# Minibinder mutants against a DUF6036 domain-containing protein

The target was a DUF6036 domain-containing protein from Microbacteriaceae.

Target sequence: MSHVYRQLTGDEIEGLLAELLERADDAGVDADIFLVGGAAMALQLGRDQLTPDVDGLFRPFDRIQAIAQAMAEEHGLSSQWINENARPFIAFDTDDPRHFVTVTLRGRALRLASPRALLAMKMARYARKDYADVTALIQQLDLTTPEQIVALAIEVLGEDSPALVDGREDLELLAAEALRRAGRLR

Starting binder sequence: SRFFYEMRKSFKKFVKKVRELRAVNPNLSEEELQALYEDFKEIANKFGIYDEEQIKEIFALFL

All structures and binding outcomes described here were computed predictions, and none was measured in an experiment.

## The binder's C-terminus and Asn27 loop

The first mutant changed binder phenylalanine 62 to tryptophan, in helix 3. Were this edit adopted, the target was expected to be held more weakly. Neither the mutant nor the starting design could be placed reliably on the target, so no contact explained the difference.

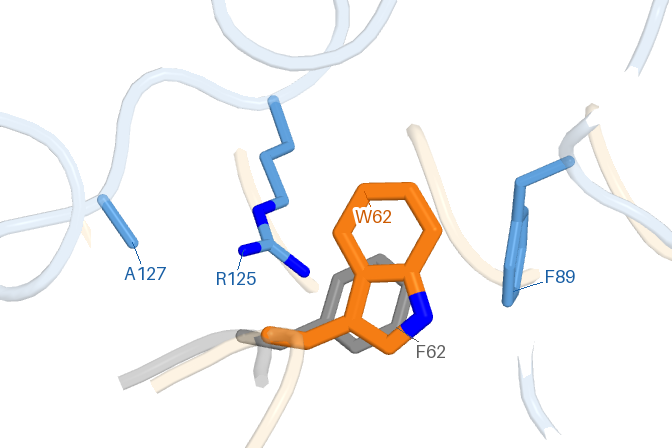
Phenylalanine 62 to tryptophan, with the old side chain in gray, the new one in orange, and target Phe89, Arg125 and Ala127 in blue. Only one of the repeated predictions is pictured each time, with dashes for its possible hydrogen bonds; a bond that most other predictions lack is treated as absent in the text.

Changing leucine 63 to tyrosine, at the binder's very end, made predicted binding weaker. An aromatic ring with a hydroxyl replaced an aliphatic side chain, but the binding mode remained too uncertain to show why this hurt.

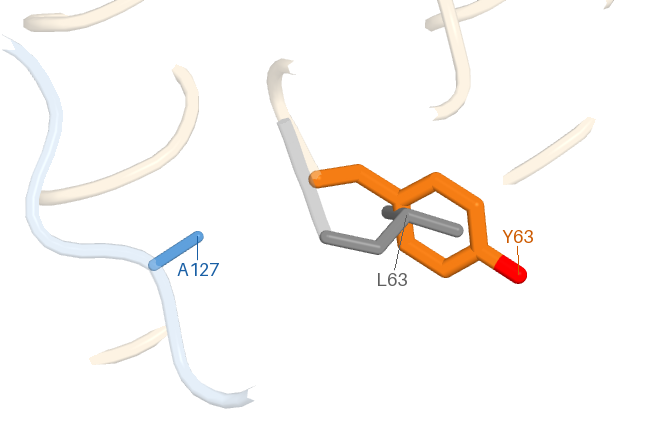
Leucine 63 to tyrosine, with target Ala127.

In the asparagine 27 to glutamine mutant, the binder's modelled hold was about the same. The edit lengthened a loop side chain while keeping its amide, and the binder still had no settled position. The starting design was retained.

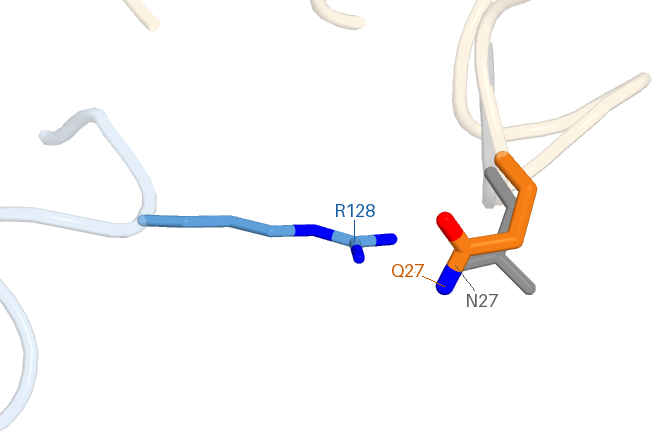
Asparagine 27 to glutamine, with target Arg128.

## Binder position 12 and helix 3

The change of lysine 12 to arginine, in helix 1, seemed to do little to predicted binding. One long, positively charged side chain replaced another, and neither gave a well-defined complex.

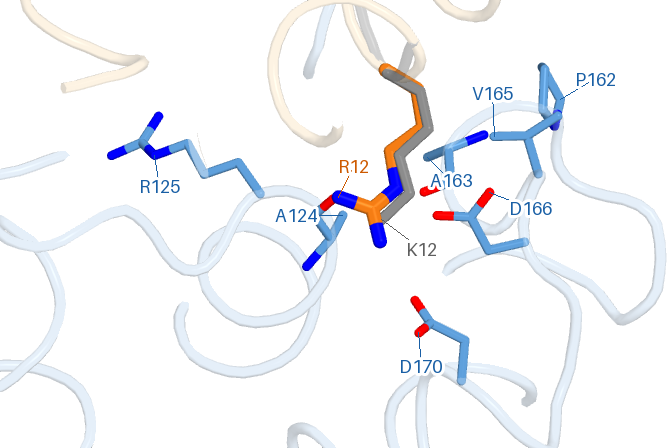
Lysine 12 to arginine, with target Ala124, Arg125, Pro162, Ala163, Val165, Asp166 and Asp170.

With phenylalanine 62 changed to proline, the target was expected to be held more weakly. Proline lacks a backbone amide hydrogen and may have disturbed the end of helix 3, although there were no trustworthy contacts to support an explanation.

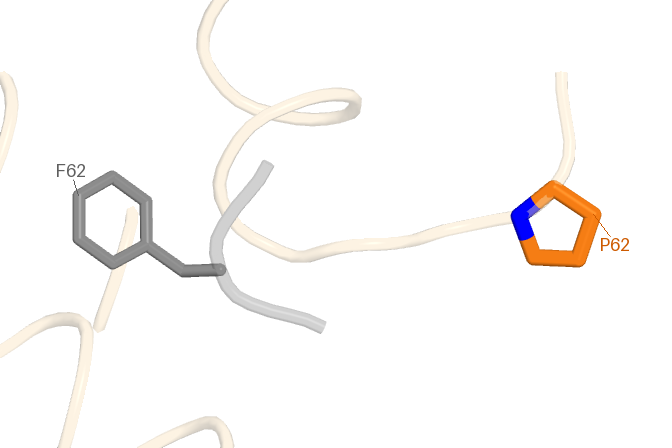
Phenylalanine 62 to proline, with the old binder laid onto the new pose and no target residue near enough to draw.

Changing lysine 12 to phenylalanine made predicted binding far stronger. The binder now took up a well-defined position, with Phe12 against target Phe89, Ala124 and Ala163. These nonpolar neighbours probably suited an aromatic ring better than lysine or arginine, whose charges are costly to bury. This mutant became the best design so far, and Phe12 was carried forward.

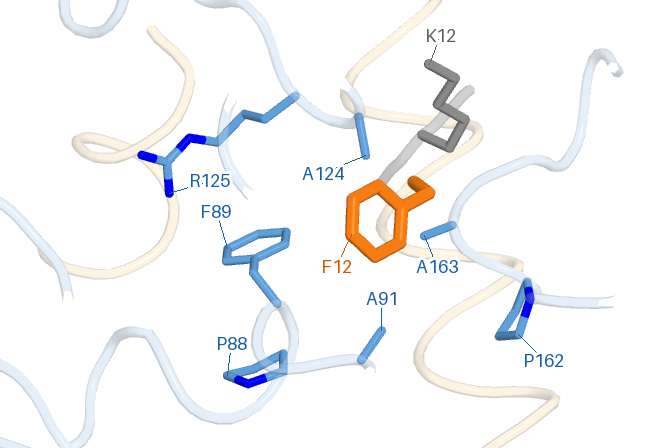
Lysine 12 to phenylalanine, with target Pro88, Phe89, Ala91, Ala124, Arg125, Pro162 and Ala163.

In the glutamate 53 to glutamine mutant, the computed hold was essentially unchanged. Glu53, in helix 3, had rested against target His3 and hydrogen-bonded to it, whereas Gln53 only grazed it. A hydrogen bond from the binder's Leu61 backbone to target Arg125 also disappeared. Neither bond appeared to contribute much, and the edit was not kept.

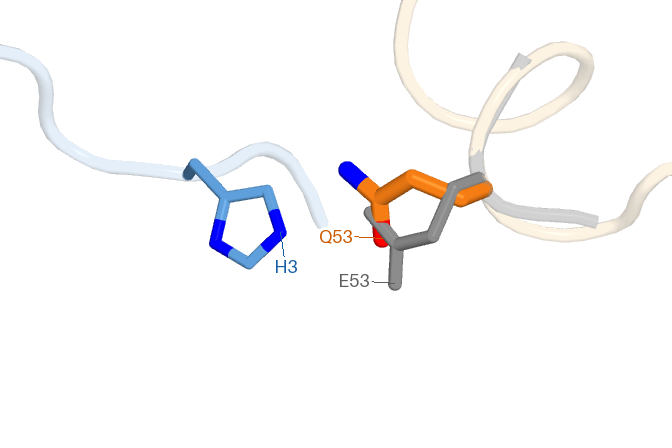
Glutamate 53 to glutamine, with target His3.

The change of isoleucine 58 to asparagine seemed to hurt predicted binding severely. Ile58 had packed from helix 3 against target Asn85 and Phe89, and with Asn58 the binder could no longer be placed reliably. A polar amide was probably a poor substitute for branched hydrocarbon beside the target's aromatic ring.

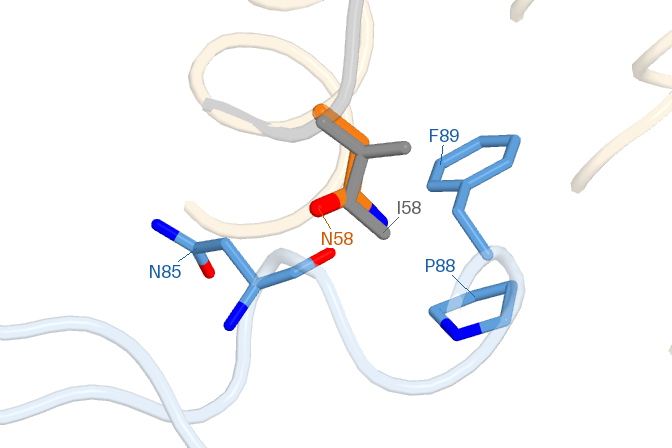
Isoleucine 58 to asparagine, with target Asn85, Pro88 and Phe89.

## The middle of helix 1 and the end of helix 3

Were phenylalanine 12 changed to isoleucine, the target was expected to be held far more weakly. Ile12 lay against target Pro162 and Ala163 but missed Phe89 and Ala124, which the ring had reached. Binder Arg8 also lost its hydrogen bonds to the backbone of target Arg87 and Ile90, along with its contact with Pro162. Hydrophobicity alone thus seemed insufficient at position 12, where the reach and flat shape of phenylalanine probably mattered too.

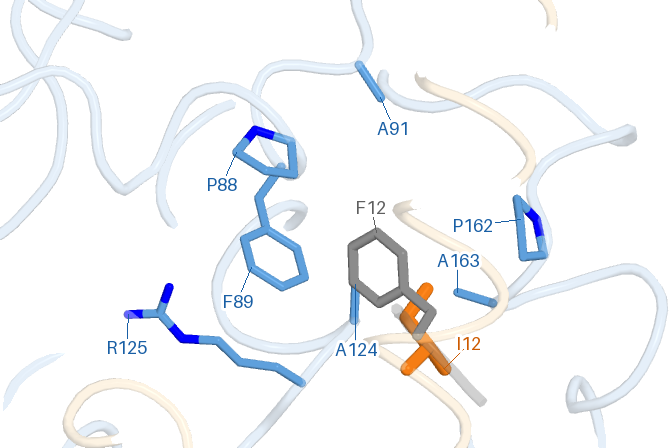
Phenylalanine 12 to isoleucine, with target Pro88, Phe89, Ala91, Ala124, Arg125, Pro162 and Ala163.

Changing valine 15 to aspartate made modelled binding far weaker. Val15, one helical turn from Phe12, had fitted against target Phe89 and Arg125, whereas the mutant had no dependable binding mode. Although aspartate can pair with arginine, the cost of stripping water from its charge beside Phe89 probably outweighed any attraction.

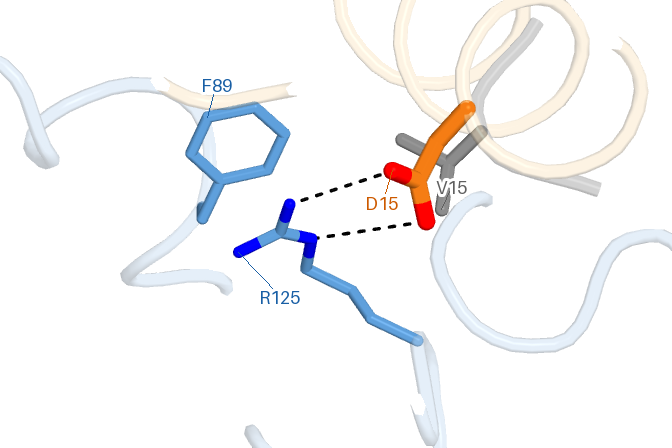
Valine 15 to aspartate, with target Phe89 and Arg125.

In the alanine 60 to tryptophan mutant, the predicted hold was weaker. The backbone of Ala60, in helix 3, had hydrogen-bonded to target Lys129, but Trp60 only brushed that residue. The bond between binder Glu53 and target His3 was lost as well, though that loss had been tolerated earlier. The bulky indole apparently cost a backbone interaction without supplying useful packing.

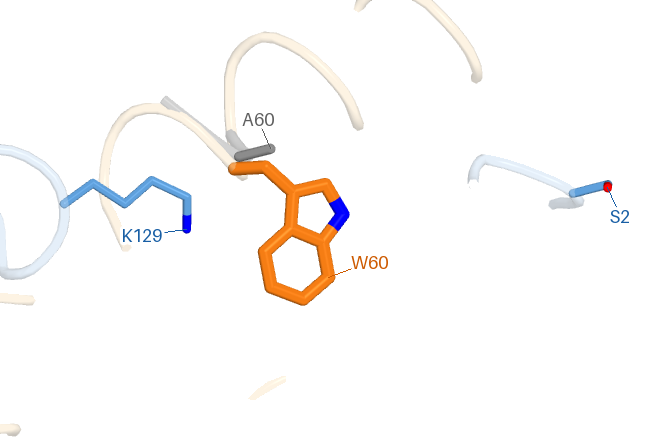
Alanine 60 to tryptophan, with target Ser2 and Lys129.

The change of valine 15 to tyrosine seemed to do great harm to computed binding. Valine's contacts with target Phe89 and Arg125 gave way to an uncertain placement of the whole binder, suggesting that the space could not accommodate a large ring. The best design so far still differed from the start only at Phe12.

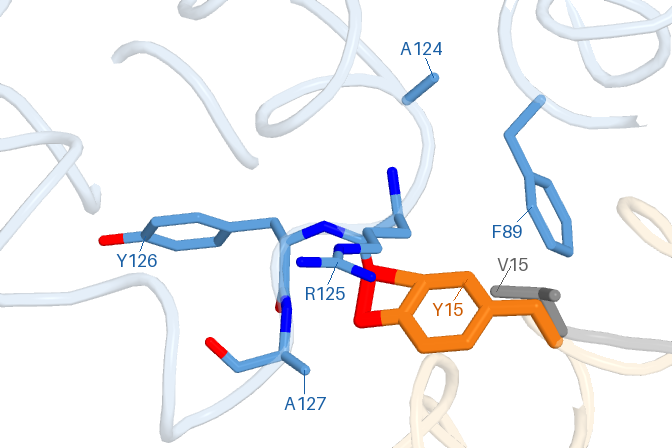
Valine 15 to tyrosine, with target Phe89, Ala124, Arg125, Tyr126 and Ala127.

## Along the face of helix 1

With phenylalanine 4 changed to methionine, the target was expected to be held more tightly. Phe4 had made no consistent contact, whereas Met4 lay against target Arg87, perhaps because its flexible chain could follow the arginine's hydrocarbon stem. The hydrogen bonds from binder Glu53 to target His3 and from the binder's Leu61 backbone to target Arg125 disappeared, again suggesting that they were dispensable. Met4 joined Phe12 in the best design so far.

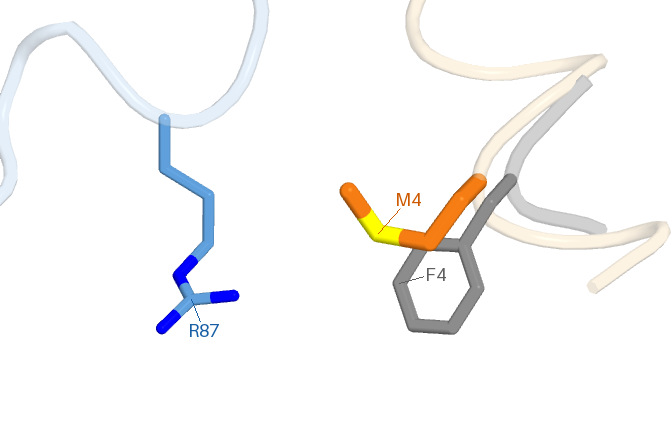
Phenylalanine 4 to methionine, with target Arg87.

Changing valine 15 to leucine made predicted binding far weaker. Leu15 still touched target Arg125 but no longer met Phe89, and binder Phe11 lost its contact with that ring too. Binder Tyr5 and Arg8 lost hydrogen bonds to the backbone of target Asp160 and Arg87, respectively. Even a slightly longer nonpolar side chain may therefore have shifted the helix. Together with the aspartate and tyrosine mutants, this suggested that position 15 needed to be both compact and nonpolar, and Val15 stayed.

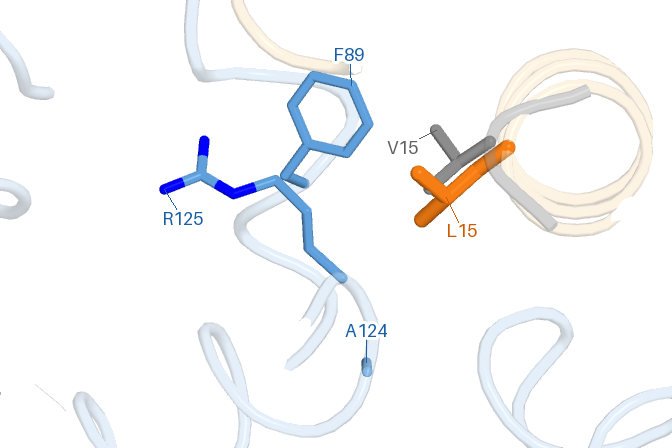
Valine 15 to leucine, with target Phe89, Ala124 and Arg125.

In the arginine 8 to glutamine mutant, the binder's modelled hold was stronger. Arg8 had hydrogen-bonded to the backbone of target Arg87, Pro88 and Ile90. Gln8 gave up the Arg87 bond but kept the others, as well as the packing against target Pro88, Ala91 and Pro162. The contacts alone did not explain the gain. Possibly a neutral amide was easier to bury, or avoided repulsion from target Arg87. The edit was kept.

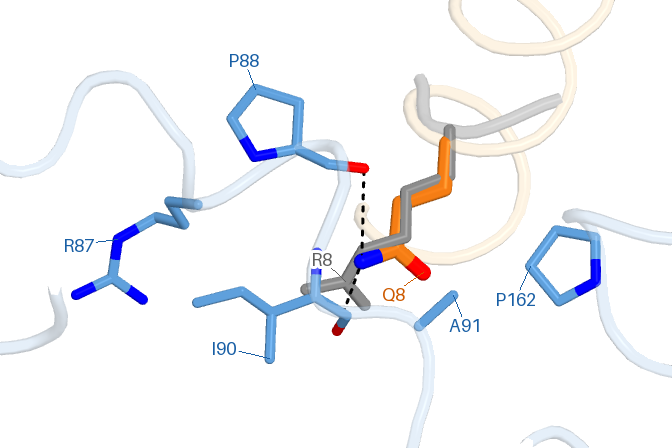
Arginine 8 to glutamine, with target Arg87, Pro88, Ile90, Ala91 and Pro162.

## The interface as a whole

The best design overall combined lysine 12 to phenylalanine, phenylalanine 4 to methionine and arginine 8 to glutamine. It was predicted to bind far better than the starting design, with a well-defined interface.

Final binder sequence: SRFMYEMQKSFFKFVKKVRELRAVNPNLSEEELQALYEDFKEIANKFGIYDEEQIKEIFALFL

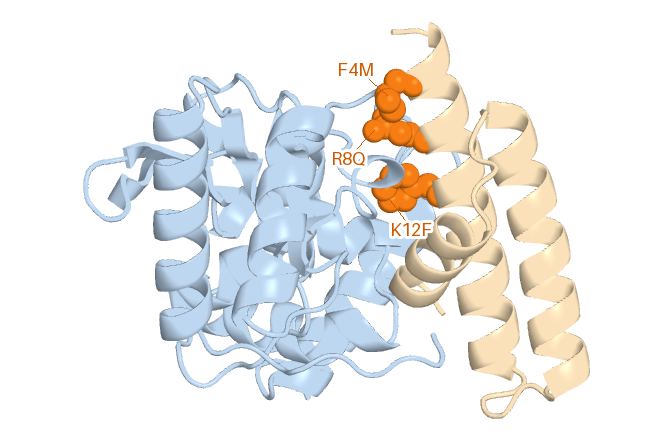
The final complex, with the target in pale blue, the binder in pale orange, and the side chains that differ from the start as orange spheres.

The predictions favored a binder that surrounded target Phe89 with nonpolar side chains: Phe11, Phe12 and Val15 from helix 1, and Ile58, Leu61 and Phe62 from helix 3. Among the residues tried, they preferred an aromatic ring at position 12, compact valine at 15 and branched hydrocarbon at 58. Toward the binder's N-terminus, they favored flexible methionine at 4, against target Arg87, and a neutral amide at 8, bonded to the backbone of target Pro88 and Ile90.

Polar contacts bordered this core. Binder Lys16 formed a salt bridge with target Asp170, and binder Tyr5 and Arg19 bonded to the target backbone at Asp160 and Arg125, although none of these binder positions was edited. At position 60, alanine, with its backbone bond to target Lys129, was preferred to tryptophan.

The predictions argued against charged residues or isoleucine at binder position 12, charge or added bulk at 15, and a polar side chain at 58. They also disfavored tryptophan or proline at 62 and tyrosine at 63, though those edits were tried only in a binder whose placement was uncertain.